Mutating a minibinder against a histidine phosphatase family protein

The target is a histidine phosphatase family protein from Lactobacillaceae.

Target sequence: MLNVYIVRHGQTDTNKTLAINGSGTNLPLNETGIKQAEALRDSFDIERIDYVYASPLIRAKQTAEILDQGKHEIIYDDRLKEMNYGNWDGEPAAEIHAKYPQAFDDLGYFTENYSDYCTGETYRQLADRLMDFWHDLVNNHGNESVVLVFHGTASRSLVQNILESTGISKIGEMQNAAVTNISVDDTSKKAFLRYYNRSAPCDFFLEPKS

Starting binder sequence: MKISIDSTRLEKMYFAYGLAKEMLAVGVDEKEAYEIANGVFNAPTQEELEAYLERYEQAVAEQREANQ

This is the structural model for those sequences.
């Protein structure tokens, strides 16, 4: 089995409240985000991990460094970056909703057609780069455990496409510094969702330490 | 209190945006105002949400006293 642990980065500061925080925004963790990553570190046995991958955006890099404690050479991959929201990156979400309510669903998430109203990347483009990364990952690893540290919308898209869900709106956003575990069979490449959105303190490893 | 952990993302978005605008208008430090408002929007539990709301009330009260 390949065991994949998906981690959403810790909380960040913003220049504007509830700013749309895509790949065009490169803000560090705030004090809360650092504490979240430290709580994860204290509950997550990094010695059980063979490889650590992260988004190169500062918020994911800092989370990965705190979690890893210098135990691995972290592999940064641009395909793990958050959604690029284009000209909406850094804008207050409430102001964008007021002008473009059709870009949001009833719960306040962007619709699959949100990019019709901005210069951002499509959900298709996001899915393509994430699934390209995923196919490389599952082809290069087997009978190992790996950590992926990246983002809210990107992790929803990856999970949606791995599980072949009909829409990203069926996948809720992970909490900051929460963990999702997917196992992949080495022979069939079948993926299994083991748990979703689990926060420290808890047991992240379902198998006994061997 | 008009907001809770069970509020929709859209309700939380507007509520937190309104808190930030009020704090900035009374002169609360910009970094503190955005940290509080983002905390309200992102709080994973009712307890953490209420802690951020308490920080909001204290920040406004202190700033209004300082403005006198």
């Amino acid at each position: 089995m390949l065991n994949v642990y998906i981690v959403r980065h810790g909380q960040t500061d913003t220049n504007k409240t509830l700013a749309i925080n895509g790949s065009g925004t490169n803000l560090p963790l705030n004090e809360t985000g650092i504490k979240q990553a430290e709580a994860l570190r204290d509950s997550f046995d990094i010695e059980r991990i063979d490889y650590v991958y992260a988004s190169p955006l500062i918020r994911a890099k800092q989370t990965a460094e705190i979690l890893d404690q210098g135990k691995h050479e972290i592999i940064y991959d641009d395909r793990l970056k958050e959604m690029n929201y284009g000209n909406w990156d850094g804008e207050p979400a409430a102001e964008i909703h007021a002008k473009y309510p059709q870009a949001f669903d009833d719960l306040g998430y962007f619709t699959e057609n949100y990019s019709d109203y901005c210069t951002g990347e499509t959900y298709r483009q996001l899915a393509d780069r994430l699934m390209d990364f995923w196919h490389d990952l599952v082809n290069n690893h087997g009978n190992e455990s790996v950590v992926l540290v990246f983002h809210g919308t990107a992790s929803r898209s990856l999970v949606q496409n791995i599980l072949e869900s009909t829409g990203i709106s069926k996948i809720g956003e992970m909490q900051n510094a929460a963990v999702t575990n997917i196992s992949v069979d080495d022979t069939s490449k079948k993926a299994f969702l083991r748990y979703y959105n689990r926060s420290a303190p808890c047991d992240f490893f379902l198998e006994p330490k061997s | 209190m008009k907001i809770s952990i069970d509020s929709t993302r859209l309700e939380k978005m507007y509520f937190a945006y309104g808190l930030a605008k009020e704090m900035l208008a009374v002169g609360v430090d910009e970094k503190e105002a955005y940290e509080i408002a983002n905390g309200v929007f992102n709080a994973p539990t009712q307890e953490e949400l209420e802690a951020y709301l308490e920080r909001y009330e204290q920040a406004v009260a202190e700033q209004r006293e300082a403005n006198q």

All effects on binding are estimated from computed structures, and none has been tested by experiment.

The first mutant combines D6L and Y14L. The binder's Asp6 lies in a loop with no steady target contact, while Tyr14, in helix 1, rests against target Ala94 and His97 and hydrogen bonds to the histidine. The pair is predicted to be beneficial and becomes the current lead. Leu6 stays clear of the target and Leu14 only grazes it. Binder Thr8 gains contact with target Leu107, though binder Met13 and Tyr34 lose some interactions. A smaller residue at 14 may let the helix settle differently, but neither mutation can be credited alone.

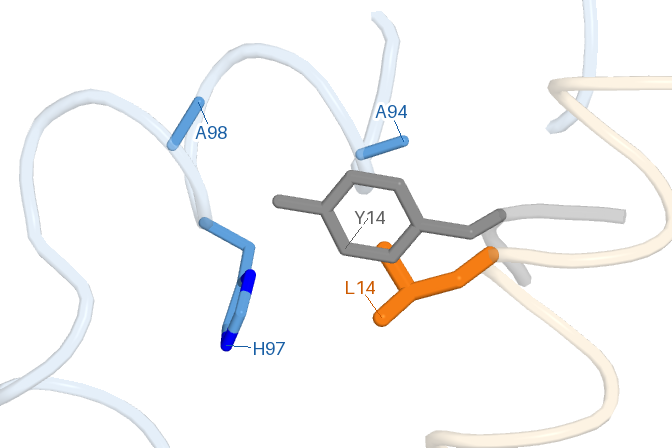
Y14L is shown with the old side chain in gray, the new one in orange, and target Ala94, His97 and Ala98 in blue. In every panel, a dashed line is a polar contact in that particular model; only those that persist from model to model count as bonds in the text.

Y34F removes the hydroxyl from a helix 2 tyrosine that lies against target Lys16 and Thr17. The change is predicted to be neutral, so the lead stands. Phenylalanine keeps these contacts and adds target Asn15, suggesting that the hydroxyl contributes little.

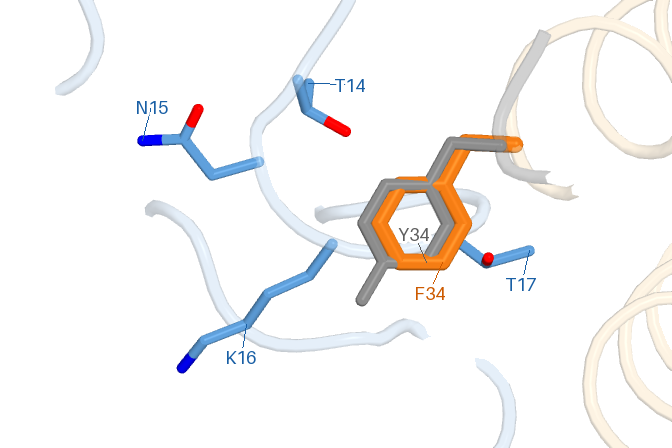
Y34F appears beside target Thr14, Asn15, Lys16 and Thr17.

The next mutant pairs M13W with Y34T. Binder Met13, in helix 1, touches target Ala93 and His97, and Tyr34 meets target Lys16 and Thr17. This mutant ranks far lower than the lead. Trp13 exchanges target His97 for Phe104, Thr34 hydrogen bonds to target Thr17, and binder Tyr17 loses contact with that threonine. The bulky indole may fit poorly, although this comparison cannot separate the mutations.

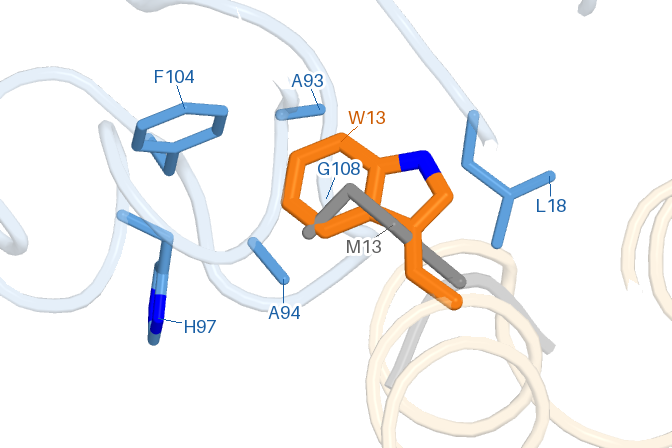
M13W is drawn with nearby target residues, including Ala93, His97 and Phe104.

M13I and Y17R alter successive turns of helix 1. In the lead, Met13 meets target Ala93 and His97, while Tyr17 lies across target Thr17, Ala94 and Glu95, hydrogen bonding to the glutamate. The combination is predicted to be strongly deleterious. Ile13 touches target Ala93 and Ala94 but misses His97; Arg17 retains target Ala94 and forms a salt bridge with Glu95. The new charge pair apparently cannot make up for the lost packing.

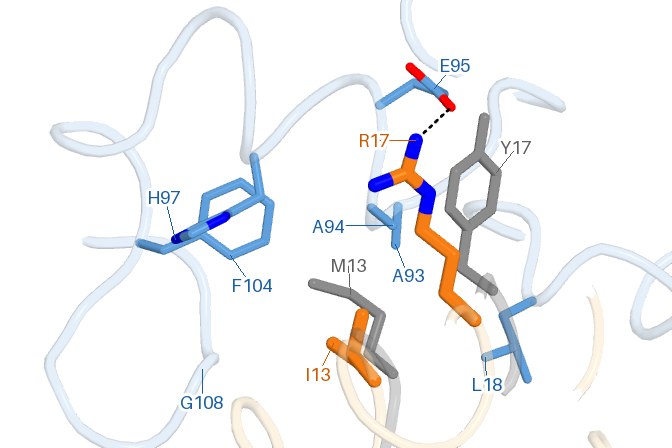
M13I and Y17R face target residues including Ala93, Ala94, Glu95 and His97.

L14V and E35W come next. Binder Leu14 brushes target Ala94 and His97, and Glu35, in helix 2, sits near the similarly charged target Asp13. The mutant ranks lower. Val14 has no steady contact, Trp35 only skims target Thr32, and binder Arg9 loses its salt bridge to target Glu173. Any relief of charge repulsion seems to be outweighed, though either mutation could be responsible.

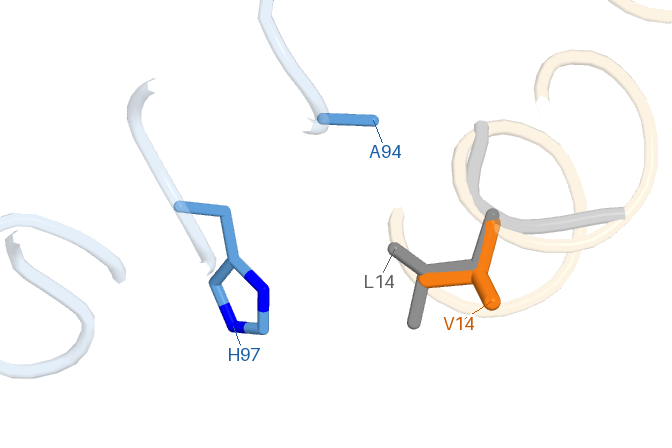
L14V is shown opposite target Ala94 and His97.

M13W is now made alone, replacing the methionine that contacts target Ala93 and His97. It ranks far below the current lead. Tryptophan reaches target Leu18, Ala93 and Phe104 but loses His97, and binder Asn38 gains a hydrogen bond to target Thr14. M13W thus suffices for a large predicted penalty, perhaps because a rigid ring cannot follow the surface as flexible methionine does.

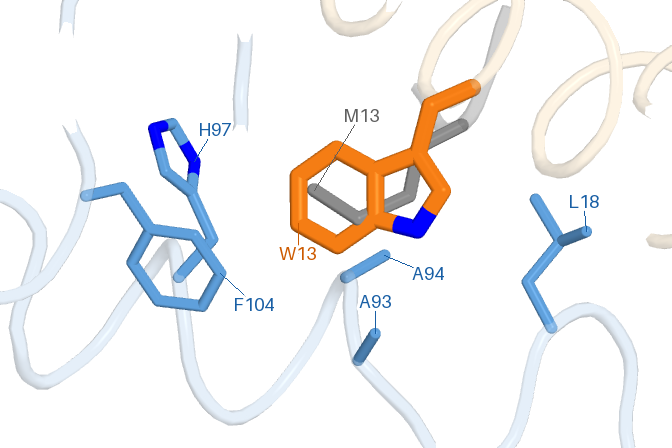
M13W appears among target Leu18, Ala93, Ala94, His97 and Phe104.

Y17R with Y34L replaces the binder tyrosines that touch target Thr17; Tyr17 also meets target Ala94 and Glu95, and Tyr34 meets target Lys16. The predicted effect is deleterious. Arg17 again pairs with target Glu95 and loses Thr17, while Leu34 makes much the same contacts as the neutral phenylalanine did. That resemblance points to position 17 as the likelier cause, without proving it.

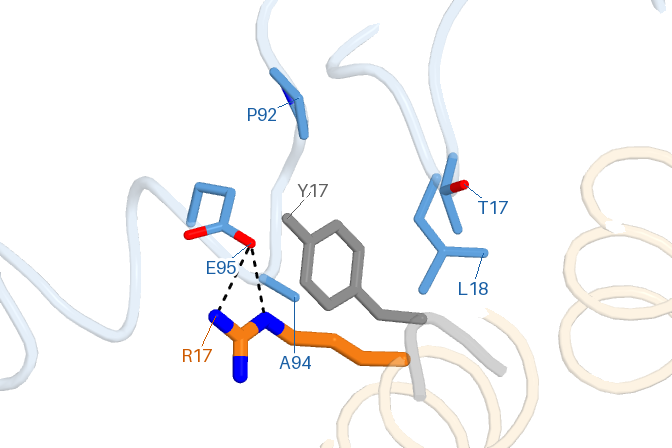
Y17R is drawn with target Thr17, Leu18, Pro92, Ala94 and Glu95.

M13G removes the binder side chain lying against target Ala93 and His97. It is predicted to be strongly deleterious. Glycine makes only glancing contact with target Leu18, and new hydrogen bonds from helix 2 do not compensate. The mutation probably leaves a gap at the interface and may also destabilize helix 1.

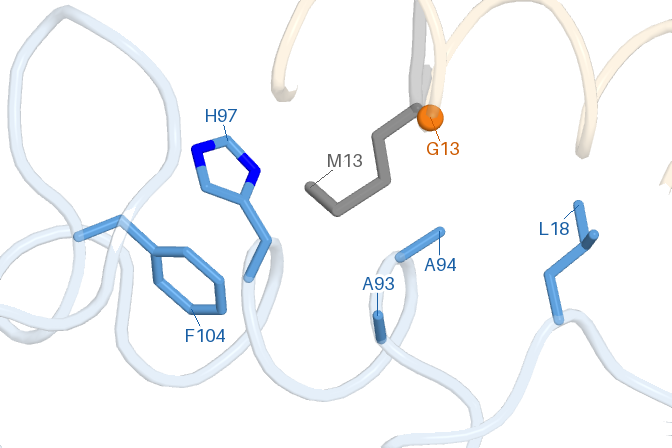
M13G is shown with target Leu18, Ala93, Ala94, His97 and Phe104.

Another mutant joins L10T and P44S. Leu10, in helix 1, contacts target His97 and Gly108 and shares a backbone hydrogen bond with target Leu107; the backbone of Pro44, in a binder loop, bonds to target Gln175. The mutant ranks far lower. Thr10 retains only the His97 contact, Ser44 touches Gln175 without the bond, and binder Thr8 leaves target Leu107. Lost backbone bonding is a plausible cause, with each mutation's share unknown.

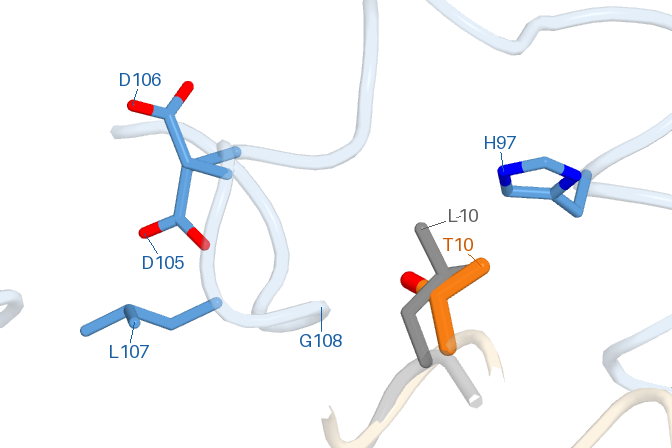
L10T appears beside target His97 and the segment from Asp105 to Gly108.

V26A shortens a helix 1 residue that has no steady contact with the target. The prediction is neutral, and the lead is unchanged. Alanine makes no contact either, as expected for a position outside the interface.

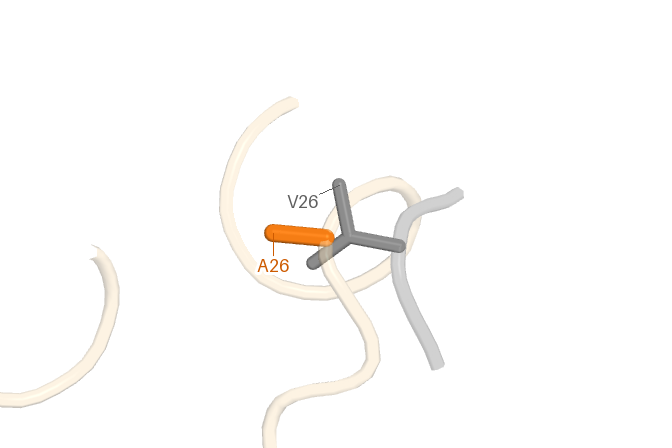
V26A is shown with no target residue close enough to draw.

R9E and Y52K are made together. Arg9, in helix 1, hydrogen bonds to the backbone of target Leu107 and Gly108, leans on target Tyr109 and pairs with target Glu173. Tyr52, in helix 3, grazes target Thr32. The mutant ranks about level with the lead and is not kept. The binder shifts: Glu9 forms a salt bridge with target Arg8 and a backbone hydrogen bond to Glu173, binder Thr8 moves to target Gly108 and Tyr109, and Lys52 has no steady partner. This alternative arrangement may offset the lost interactions.

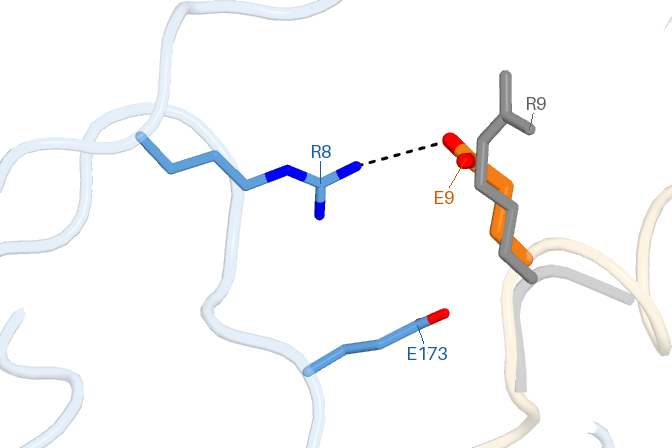
R9E is shown near target Arg8 and Glu173, with the old binder superimposed on the new pose.

N42L changes a helix 2 asparagine that touches target Gln11. It is predicted to be neutral and is not carried forward. Leucine keeps the same contact, which suggests that the amide is dispensable.

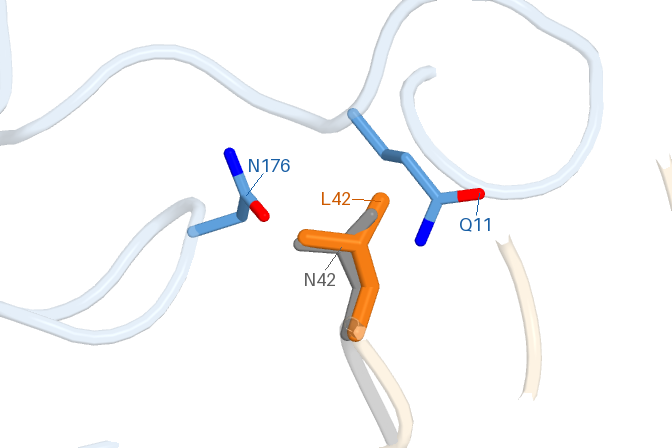
N42L is drawn beside target Gln11 and Asn176.

M13R puts a charged side chain where the binder's methionine meets target Ala93 and His97. The mutant ranks far lower. Arginine retains Ala93 and hydrogen bonds to the backbone of target Gly108, but loses His97, as tryptophan, isoleucine and glycine did. Partly burying a charge may add to the cost.

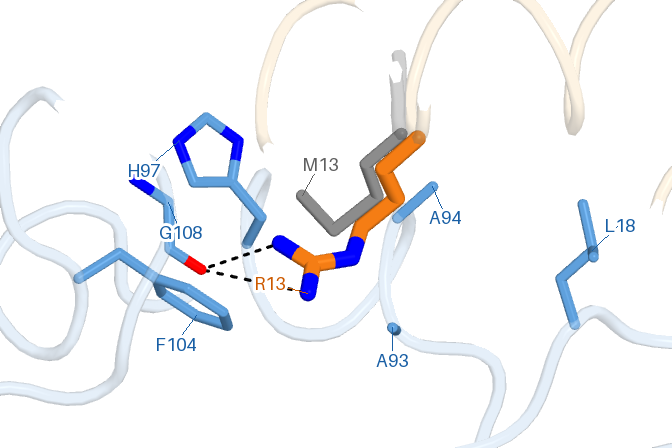
M13R appears with target residues including Ala93, His97, Phe104 and Gly108.

N42H returns to the binder asparagine beside target Gln11. Its predicted effect is neutral, leaving the lead in place. Histidine also preserves the contact, so this position appears tolerant of varied chemistry.

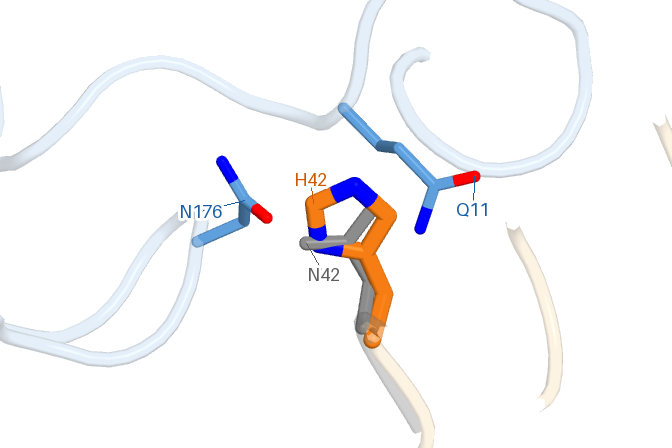
N42H is shown with target Gln11 and Asn176.

Y17Q replaces the helix 1 ring that spans target Thr17, Ala94 and Glu95. The mutation is predicted to be deleterious. Glutamine keeps only the Ala94 contact and makes no hydrogen bond to Glu95. Together with the arginine mutants, this suggests that a flexible polar chain cannot match tyrosine's combination of broad ring and hydroxyl.

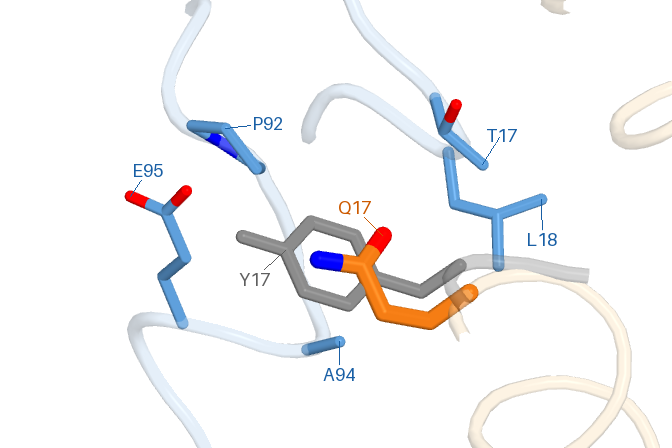
Y17Q faces target Thr17, Leu18, Pro92, Ala94 and Glu95.

Y34S places a small polar residue in helix 2, where tyrosine lies against target Lys16 and Thr17. The mutant ranks higher and becomes the current lead. Ser34 hydrogen bonds to target Thr17. Binder Tyr17 and Ala20 lose contact with that threonine, while Tyr17 gains target Pro92 and binder Leu14 settles against target Ala94. The new bond and reduced bulk may together improve the seating of helix 1. Threonine at 34 also bonded to target Thr17, but M13W could have masked any benefit.

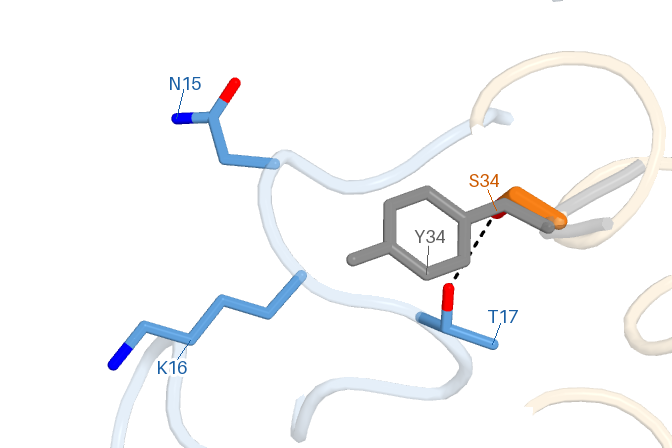
Y34S is drawn beside target Asn15, Lys16 and Thr17.

The best design overall carries D6L, Y14L and Y34S. It ranks far higher than the starting binder, and its interface is predicted with confidence.

Final binder sequence: MKISILSTRLEKMLFAYGLAKEMLAVGVDEKEASEIANGVFNAPTQEELEAYLERYEQAVAEQREANQ

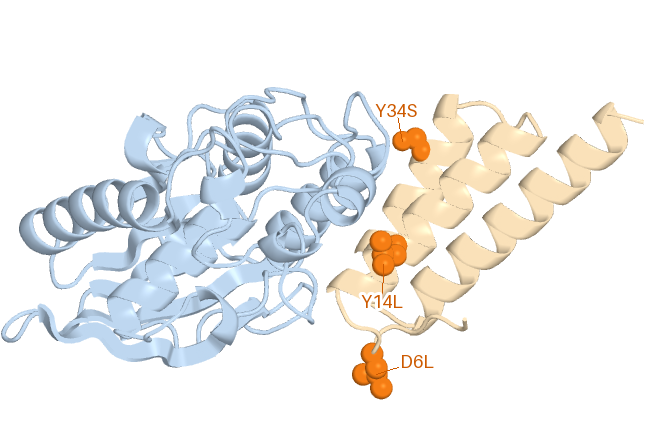
The final complex shows the target in pale blue, the binder in pale orange, and the D6L, Y14L and Y34S side chains as orange spheres.

Against this target, the predictions favor an interface carried mainly by helix 1. They favor flexible, nonpolar methionine at binder position 13, against target Ala93, His97 and Phe104, and tyrosine at 17, covering target Pro92 and Ala94 and bonding to Glu95. Leucines at 10 and 14 and proline at 44 are worth keeping, although that evidence comes from paired mutations. Binder Arg9 and Leu10 hold the backbone of target Leu107, but glutamate at 9 appears tolerated in a shifted pose. On helix 2, the preferred residue at 34 is serine, small and able to bond to target Thr17, while binder positions 26 and 42 accept the changes tried. The predictions argue against flexible polar replacements for Tyr17 and, most strongly, against a bulky ring, a positive charge or no side chain in place of Met13.